# Shaping a nanobody against an immunity protein 63 domain

A tryptophan lies beside a patch of smaller nonpolar side chains on the target, an immunity protein 63 domain-containing protein from Mycobacteriales. Helices bearing charged residues, neighbouring loops and a pair of strands complete the site. All structures and binding outcomes here are computed, and none has been measured.

Target sequence: MVDPLNDDLLDHDMRRRIVEMTGRLGARPEDLPALGQAHEDAVPFCWTAPAGGWHLTVRERDRLLSDRHTTGPEEFLFWVAELVSERIALRLHPPEQAGFRAASWRAQYQLLRGIDSAWADAWLTETRSALTAAGADRAVLDMLPTPP

Starting nanobody: DVQLVESGGGLVQPGGSLRLSCAASGFTLRYLNMGWFRQAPGKEREFIGAIMPNGDGPYYAVSEKGRFTISRDNSKNTLYLQMNSLRPEDTAVYYCAASYIRLLFGTRDAYYDYWGQGTLVTVSS

In silico complex, binder last:
């Protein structure tokens, strides 16, 4: 029996754009958020707001744990790309391996750059700023990739 | 040097409460994902919950609904775990951890970059 509401929450155009973009990243199904299907088990899902824009939402047992909303389609695609590229990078360079932090950050940067160099640069700037604010020392900051 | 130090563990009767602290030095914990884990003898390390930088959370493992509360005091650079209605099965070493990785909800211990030494909680009559 098919649930007629399972795929209704994300507009067709945004779904198509996400599938195309994540395909270009080389994503596997386990790298993706749920598309248009609400989840109560802490799995992130994408959906379209009736009043406009898109949400990336995490819920658990009727609790809202996280919710990001934007009316900018490029910004939303970027949020999805960040999530997916992080998951791919950590699958390719898992934490159990020596040097995983530098390798996974480099991989994430290159994945994003393959889609949009401005996205890769934005991700790098945001990441460096967050690490600096946290007090990361130079050895950690030096693990971040340098732009070409 | 970055350091996380847990405290507040000890022996408590079933039904009792404990508040664990995690003091951070060498970094500012409000800008990191901070989590609590525990490990009972002979078991794998188990995620309890986490709090994200500057906003979202705290969020908890499904099994911990309603008994545990995570909070932080940014002025003291300290993370807390309030545990209520304790049961013998809560006996474990409790760890705090910090991650540079910006996961929406990262529950795997392997994603955390820094760990405390742990504090033992024993729930026994």
């Amino acid at each position: 029996m098919v649930d007629p509401l399972n795929d209704d929450l994300l507009d067709h155009d945004m779904r198509r754009r996400i599938v195309e973009m994540t395909g270009r990243l080389g994503a596997r199904p386990e790298d993706l958020p749920a598309l248009g299907q609400a989840h109560e088990d802490a799995v992130p899902f994408c959906w379209t707001a009736p009043a406009g824009g898109w949400h990336l939402t995490v819920r658990e047992r009727d609790r809202l744990l996280s919710d990001r909303h934007t009316t900018g389609p490029e910004e939303f695609l970027f949020w999805v790309a960040e999530l997916v590229s992080e998951r791919i990078a950590l699958r390719l360079h898992p934490p159990e391996q020596a040097g995983f932090r530098a390798a996974s950050w480099r991989a994430q940067y290159q994945l994003l750059r393959g889609i949009d160099s401005a996205w890769a640069d934005a991700w790098l700037t945001e990441t460096r700023s967050a690490l600096t604010a946290a007090g990361a020392d130079r050895a950690v900051l030096d693990m971040l990739p340098t732009p070409p | 040097d970055v350091q996380l130090v847990e405290s507040g563990g000890g022996l408590v009767q079933p039904g009792g409460s404990l508040r664990l602290s995690c003091a951070a030095s060498g970094f500012t914990l409000r800008y990191l994902n901070m989590g609590w884990f525990r490990q009972a003898p002979g078991k794998e390390r188990e995620f309890i919950g986490a709090i994200m930088p500057n906003g979202d959370g705290p969020y908890y493992a499904v099994s911990e609904k309603g008994r545990f509360t995570i909070s932080r005091d940014n002025s003291k650079n300290t993370l807390y775990l309030q545990m209520n209605s304790l049961r013998p099965e809560d006996t474990a070493v409790y760890y705090c951890a910090a991650s540079y990785i910006r996961l929406l909800f990262g529950t795997r211990d392997a994603y955390y970059d820094y760990w405390g030494q742990g504090t033992l909680v024993t729930v026994s009559s």

Numbering runs sequentially along each chain, without an antibody scheme. Of the binder's three recognition loops, CDR1 rests on target Ala133 and Ala134, CDR2 meets the strands, and CDR3 reaches across the helices, including the tryptophan, Trp105. Each variant changes the binder and is compared with the current lead, initially the starting design.

## The CDR3 surface

With serine in place of Phe105 and alanine in place of Tyr111, predicted binding is greatly reduced. In the current lead, the phenylalanine lies against target Val58 and Ser66, and the tyrosine against target Leu90 and Pro95. The variant has no reliable placement, plausibly because small side chains cannot cover these surfaces.

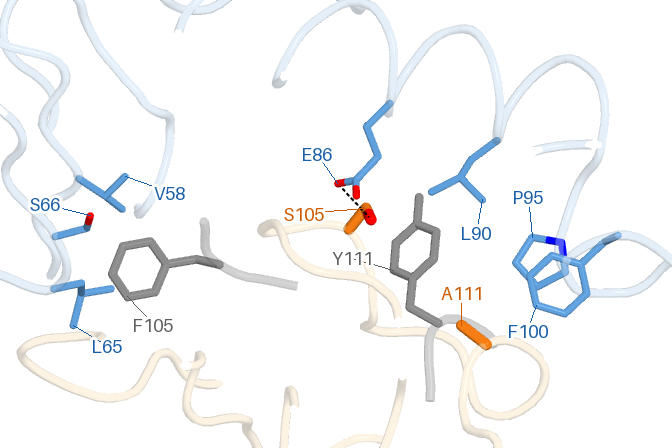
Ser105 and Ala111 near target Val58, Ser66, Leu90 and Pro95, with old side chains gray, new ones orange and target residues blue. These views use one predicted model apiece and draw its polar contacts as dashes; the discussion ignores those that don't recur across predictions.

Aspartate in place of Ile101, glycine in place of Leu103 and glycine in place of Ala110 sharply reduce predicted binding. The original residues respectively touch target Leu90, graze Glu86 and rest on Pro95. No convincing complex emerges. Lost packing and a floppier loop could both contribute.

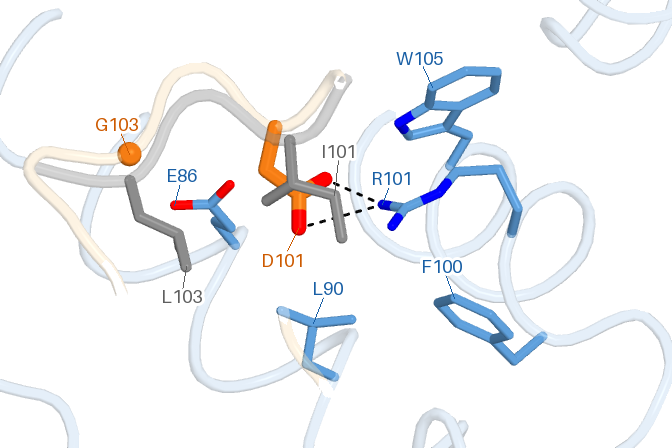
Asp101 and Gly103 near target Glu86, Leu90 and Arg101.

Serine in place of Gly57 and glutamate in place of Ile101 improve predicted binding, and both enter the current lead. In CDR2, Ser57 hydrogen-bonds to the backbone of target Leu64 and sits against Leu65, which glycine only brushed. Binder Glu101 keeps the contact with target Leu90 and adds a salt bridge to target Arg101, though it approaches the like-charged Glu86. Binder Arg102 also gains a hydrogen bond to target Thr127. Either change could supply the benefit.

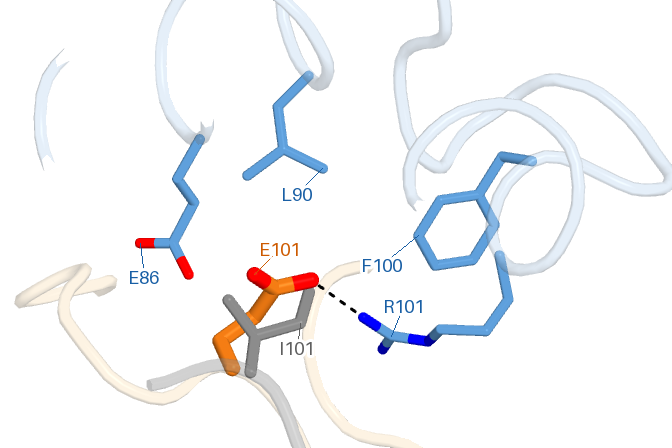
Binder Glu101 among target Glu86, Leu90, Phe100 and Arg101.

Given isoleucine in place of Gly55 and tyrosine in place of Arg102, predicted binding is greatly reduced. Ile55 in CDR2 adds only glancing contact with target Leu65 and Ser66. Tyr102 loses the bond to target Thr127 and hardly reaches Glu86. Arginine may suit this acidic neighbourhood better, and a new backbone bond from binder Pro58 to target Arg63 does not compensate.

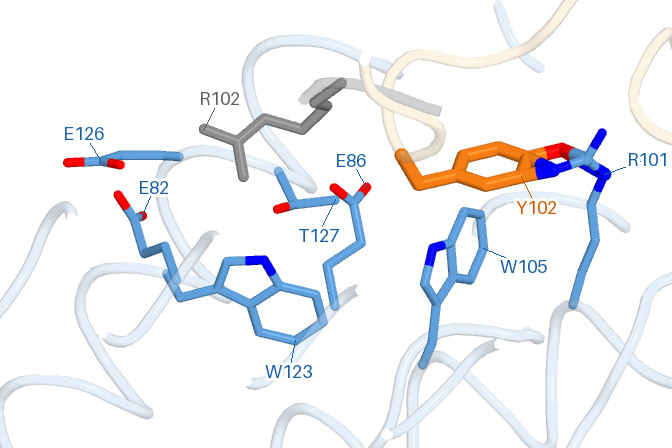
Tyr102 near target Glu86, Glu126 and Thr127.

## CDR1 and the flanks of the site

The next variant has isoleucine in place of Tyr31, glutamate in place of Leu32 and alanine in place of Tyr111. Predicted binding is severely reduced. The original CDR1 pair covers target Ala133 and Ala134, while Tyr111 covers target Leu90 and Pro95. The variant cannot be placed with confidence, perhaps because smaller or charged groups match these nonpolar patches poorly.

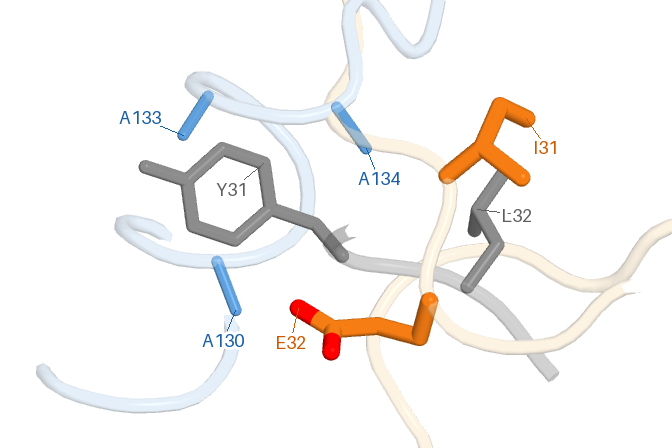
Ile31 and Glu32, laid onto the earlier design's pose, beside target Ala130, Ala133 and Ala134.

Isoleucine in place of Leu32, with glutamate in place of Asp56, reduces predicted binding. Leucine touches target Ala134, whereas its isomer, branched nearer the backbone, does not. Neither acid at CDR2 position 56 makes a lasting contact here, so side-chain shape at 32 is the likelier explanation.

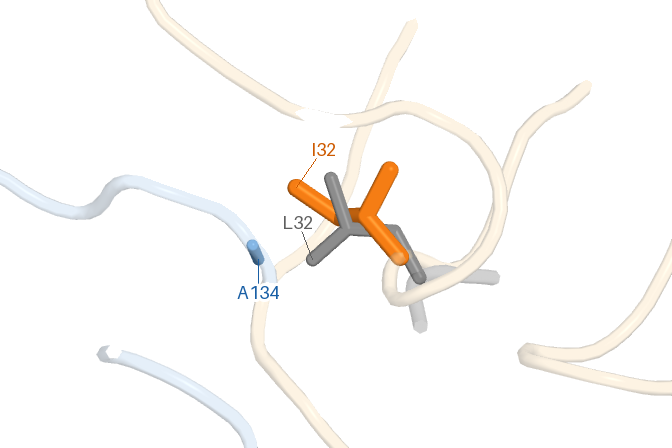
Ile32 beside target Ala134.

With tyrosine in place of Phe27, glutamate in place of Leu103 and isoleucine in place of Phe105, predicted binding is reduced. Tyr27 extends CDR1's contact from target Gly135 to Ala134. Glu103 forms a salt bridge to target Arg68 but puts negative charge beside Glu82, where leucine had packed. Ile105 loses the ring's contacts with target Val58 and Leu65, and hydrogen bonds to target Arg61 and Thr127 disappear elsewhere. The losses appear to outweigh the gains.

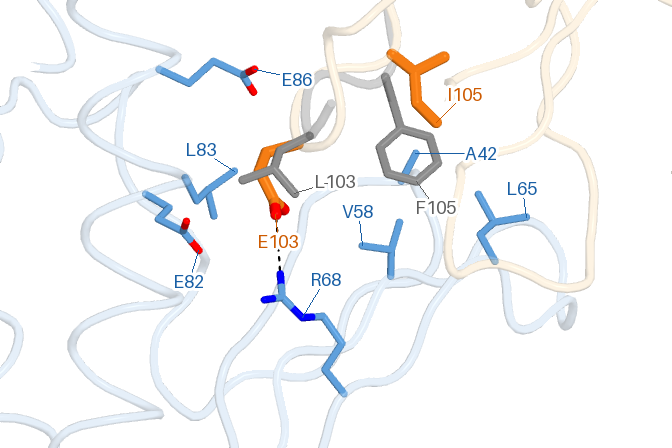
Glu103 and Ile105 near target Val58, Leu65, Arg68 and Glu82.

Methionine in place of Leu32 and glutamine in place of Pro58 greatly reduce predicted binding. The leucine rests on target Ala134, while the CDR2 proline only skims target Glu60, Arg63 and Leu65. No dependable pose remains to explain the result, although proline's rigidity may help shape its loop.

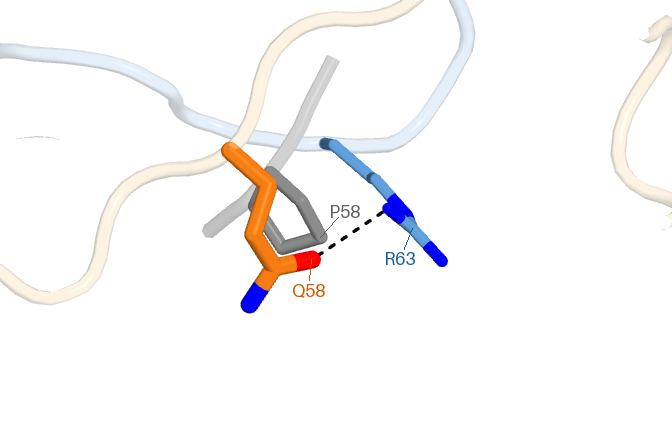
Gln58 beside target Arg63.

## The tryptophan patch, helices and strand edge

With aspartate in place of Tyr100 and lysine in place of Arg108, both in CDR3, predicted binding is greatly reduced. The tyrosine nestles against target Trp105, Leu131, Ala136 and Val140, and the arginine pairs with target Glu96. The variant's placement is uncertain. Burying a carboxylate among nonpolar groups is probably costly, but the lysine may also matter.

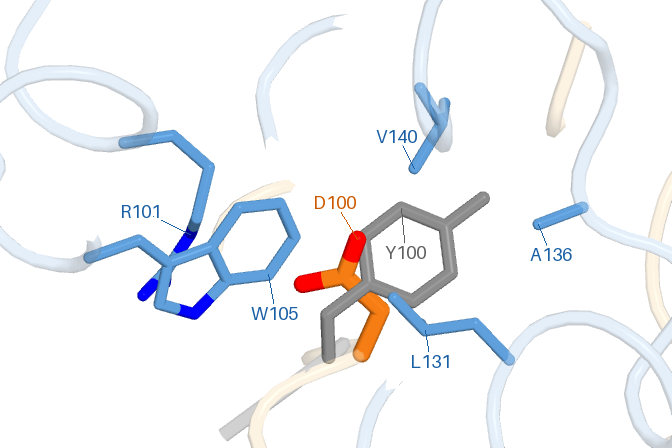
Asp100 facing target Trp105, Leu131, Ala136 and Val140.

Phenylalanine in place of Ser57 and leucine in place of Arg102 reduce predicted binding. Phe57 leans on target Arg63, giving up serine's bond to Leu64 and contact with Leu65, while binder Tyr60 loses its own packing against that arginine. Leu102 merely grazes target Glu86 and Ala130, and its side chain cannot hydrogen-bond to Thr127. Either polar loss could contribute.

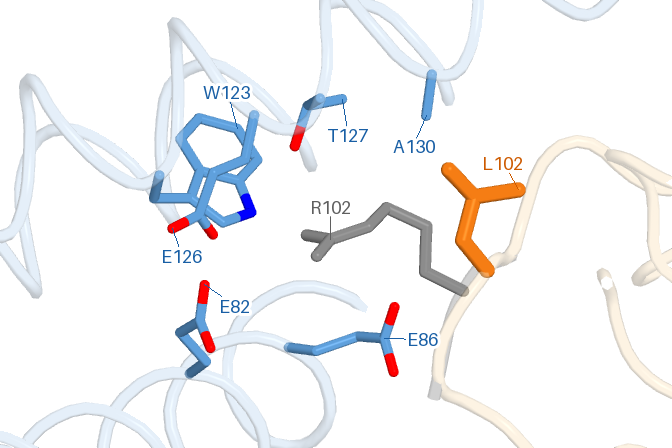
Leu102 near target Glu86, Thr127 and Ala130.

When the binder has glycine in place of Tyr31 and glycine in place of Ser57, predicted binding is sharply reduced. The changes remove the ring covering target Ala133 and Ala134 and the hydroxyl bonded to target Leu64, and no trustworthy complex results. Since the starting design docks with Gly57, suspicion falls mainly on the missing tyrosine.

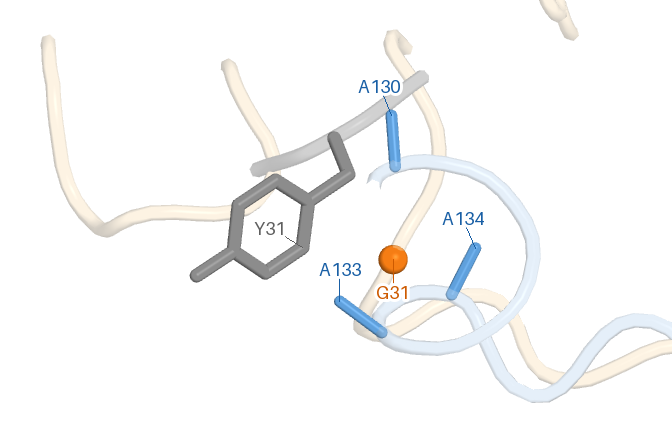
Gly31 opposite target Ala130, Ala133 and Ala134.

Arginine in place of Met52, serine in place of Gly55 and valine in place of Tyr111 improve predicted binding, and all are carried forward. The two CDR2 positions, previously without steady contacts, now brush target Ser66 and Leu65. Val111 gives up target Leu90, keeps Pro95 and gains a backbone hydrogen bond with target Arg101. Binder Arg108 and Ala110 add packing against target Pro95 and Glu96, respectively. CDR3 may settle more snugly, though no single change can claim the credit.

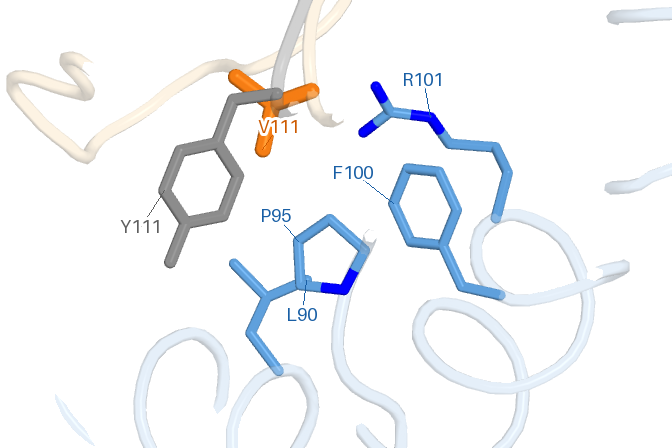
Val111 near target Leu90, Pro95 and Arg101.

With leucine in place of Tyr100 and glycine in place of Leu104, predicted binding is improved, making this variant the current lead. Leu100 retains target Trp105 and meets Arg101, leaving the rest of the nonpolar patch. Gly104 trades packing against target Glu86 and Arg87 for a backbone hydrogen bond to Glu86, and binder Arg102 gains one too. Binder Phe27 gains contact with target Gly135 and Ala136, while binder Glu101 loses its salt bridge. Smaller side chains may let the loop's backbone fit around the target carboxylate.

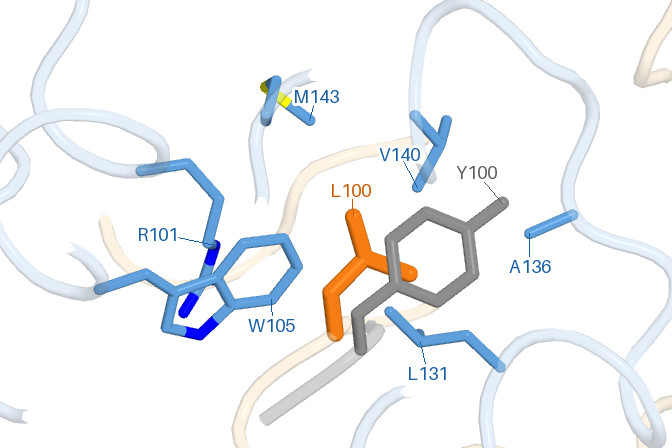
Leu100 near target Arg101, Trp105, Leu131 and Val140.

## Around target Glu86 and Leu65

Arginine in place of Tyr31 and phenylalanine in place of Leu103 reduce predicted binding. Arg31 still covers target Ala133 and Ala134. Phe103 preserves leucine's contacts with target Glu82, Leu83 and Glu86 and also reaches Trp123. These contacts do not explain the decline.

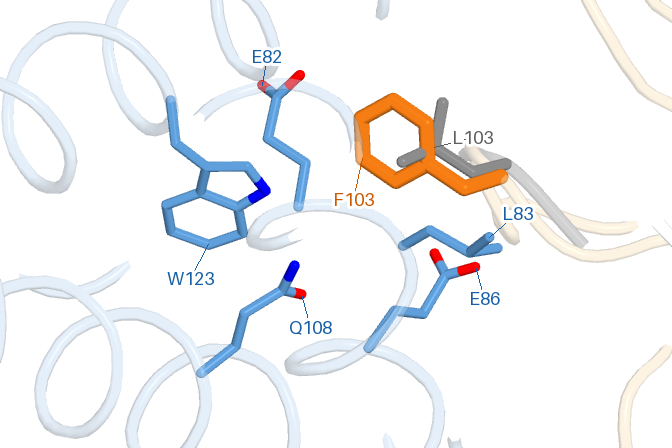
Phe103 among target Glu82, Leu83, Glu86 and Trp123.

Asparagine in place of Gly26 and phenylalanine in place of Ser57 leave predicted binding essentially unchanged, so the current lead stands. CDR1 position 26 only skims target Ala134 and Gly135 either way. Phe57 touches target Leu65 more lightly than serine does, and binder Pro58 loses its backbone bond to target Arg63. This tolerance suggests that Leu102 was the larger problem in the earlier Phe57 variant, although the backgrounds differ.

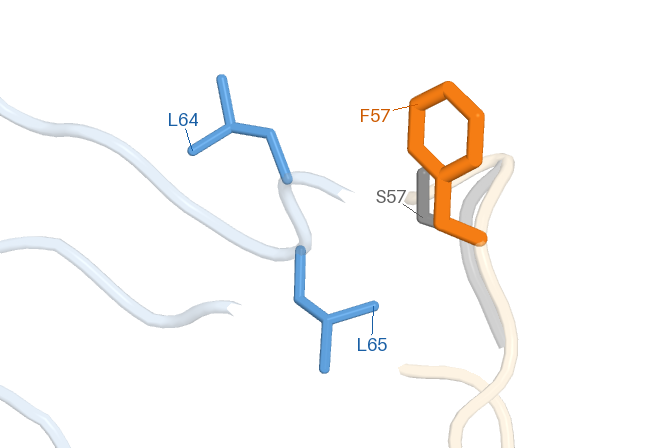
Phe57 beside target Leu64 and Leu65.

With isoleucine in place of Glu101, leucine in place of Gly104 and aspartate in place of Val111, predicted binding is reduced. Ile101 replaces a like-charge encounter with packing against target Glu86, and Leu104 keeps the backbone bond there. Asp111, however, leaves target Pro95 and Arg101 for a salt bridge to Arg87, which binder Arg108 now also approaches. Contacts with target Leu65, Ala134 and Gly135 vanish, suggesting a wider shift in how the binder sits.

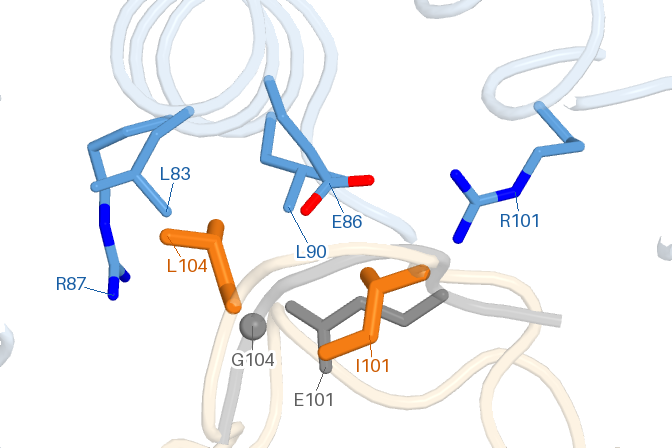
Leu104 and Ile101 near target Leu83, Glu86 and Arg87.

Methionine in place of Phe105 and lysine in place of Arg108 reduce predicted binding. Methionine only grazes target Val58 and Leu65, where the ring had packed. Lysine keeps neither arginine's contact with target Pro95 nor its salt bridge to Glu96. Although binder Leu100 now reaches target Val140, conserving hydrophobicity and charge seems insufficient without the matching shapes.

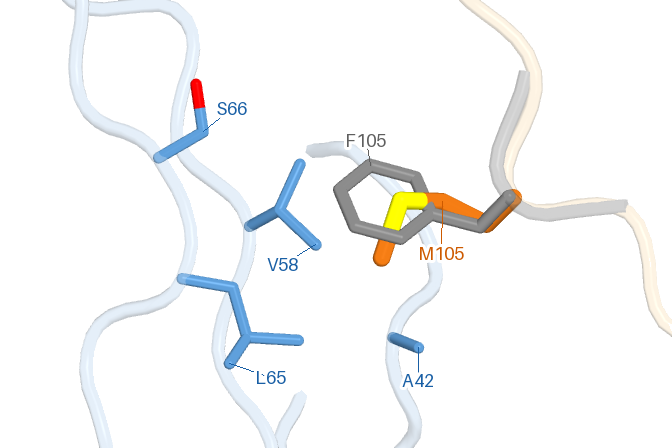
Met105 near target Ala42, Val58 and Leu65.

## The whole interface

The best design carries Arg52, Ser55, Ser57, Leu100, Glu101, Gly104 and Val111, and its predicted binding is greatly improved over the start.

Final sequence: DVQLVESGGGLVQPGGSLRLSCAASGFTLRYLNMGWFRQAPGKEREFIGAIRPNSDSPYYAVSEKGRFTISRDNSKNTLYLQMNSLRPEDTAVYYCAASLERLGFGTRDAVYDYWGQGTLVTVSS

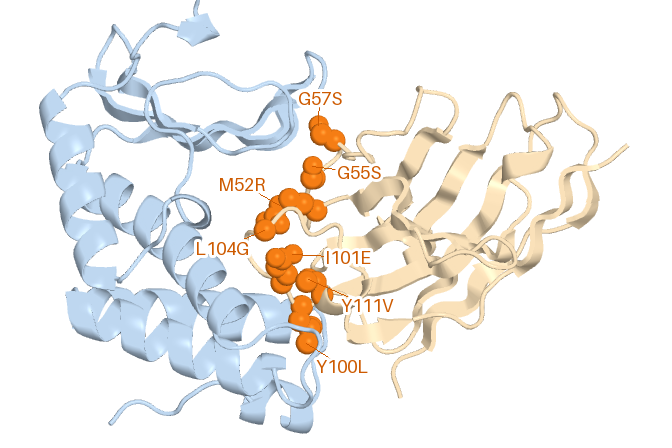
The final complex, with the target pale blue, the binder pale orange and side chains that differ from the start as orange spheres.

The predictions favor an interface carried mainly by CDR3, with the backbone of binder residues 102 to 104 hydrogen-bonded to target Glu86. Around it, they favor nonpolar side chains of suitable shape: Leu100 against target Trp105, Leu103 against target Leu83, Phe105 over target Val58 and Leu65, and Val111 against target Pro95. Binder Arg102, Arg108 and Asp113 provide polar links to target Thr127, Glu96 and Arg101, respectively.

On the flanks, the models favor binder Tyr31 and Leu32 over the target's alanines, while backbone hydrogen bonds join CDR2 and the framework to target Glu60, Arg61 and Arg63. Binder position 57 appears more forgiving.

The predictions disfavor variants that put acids at binder positions 32, 100, 103 or 111, remove the rings at 31 or 105, or replace the arginines at 102 or 108. Because every variant combines changes, these preferences at individual positions remain inferences.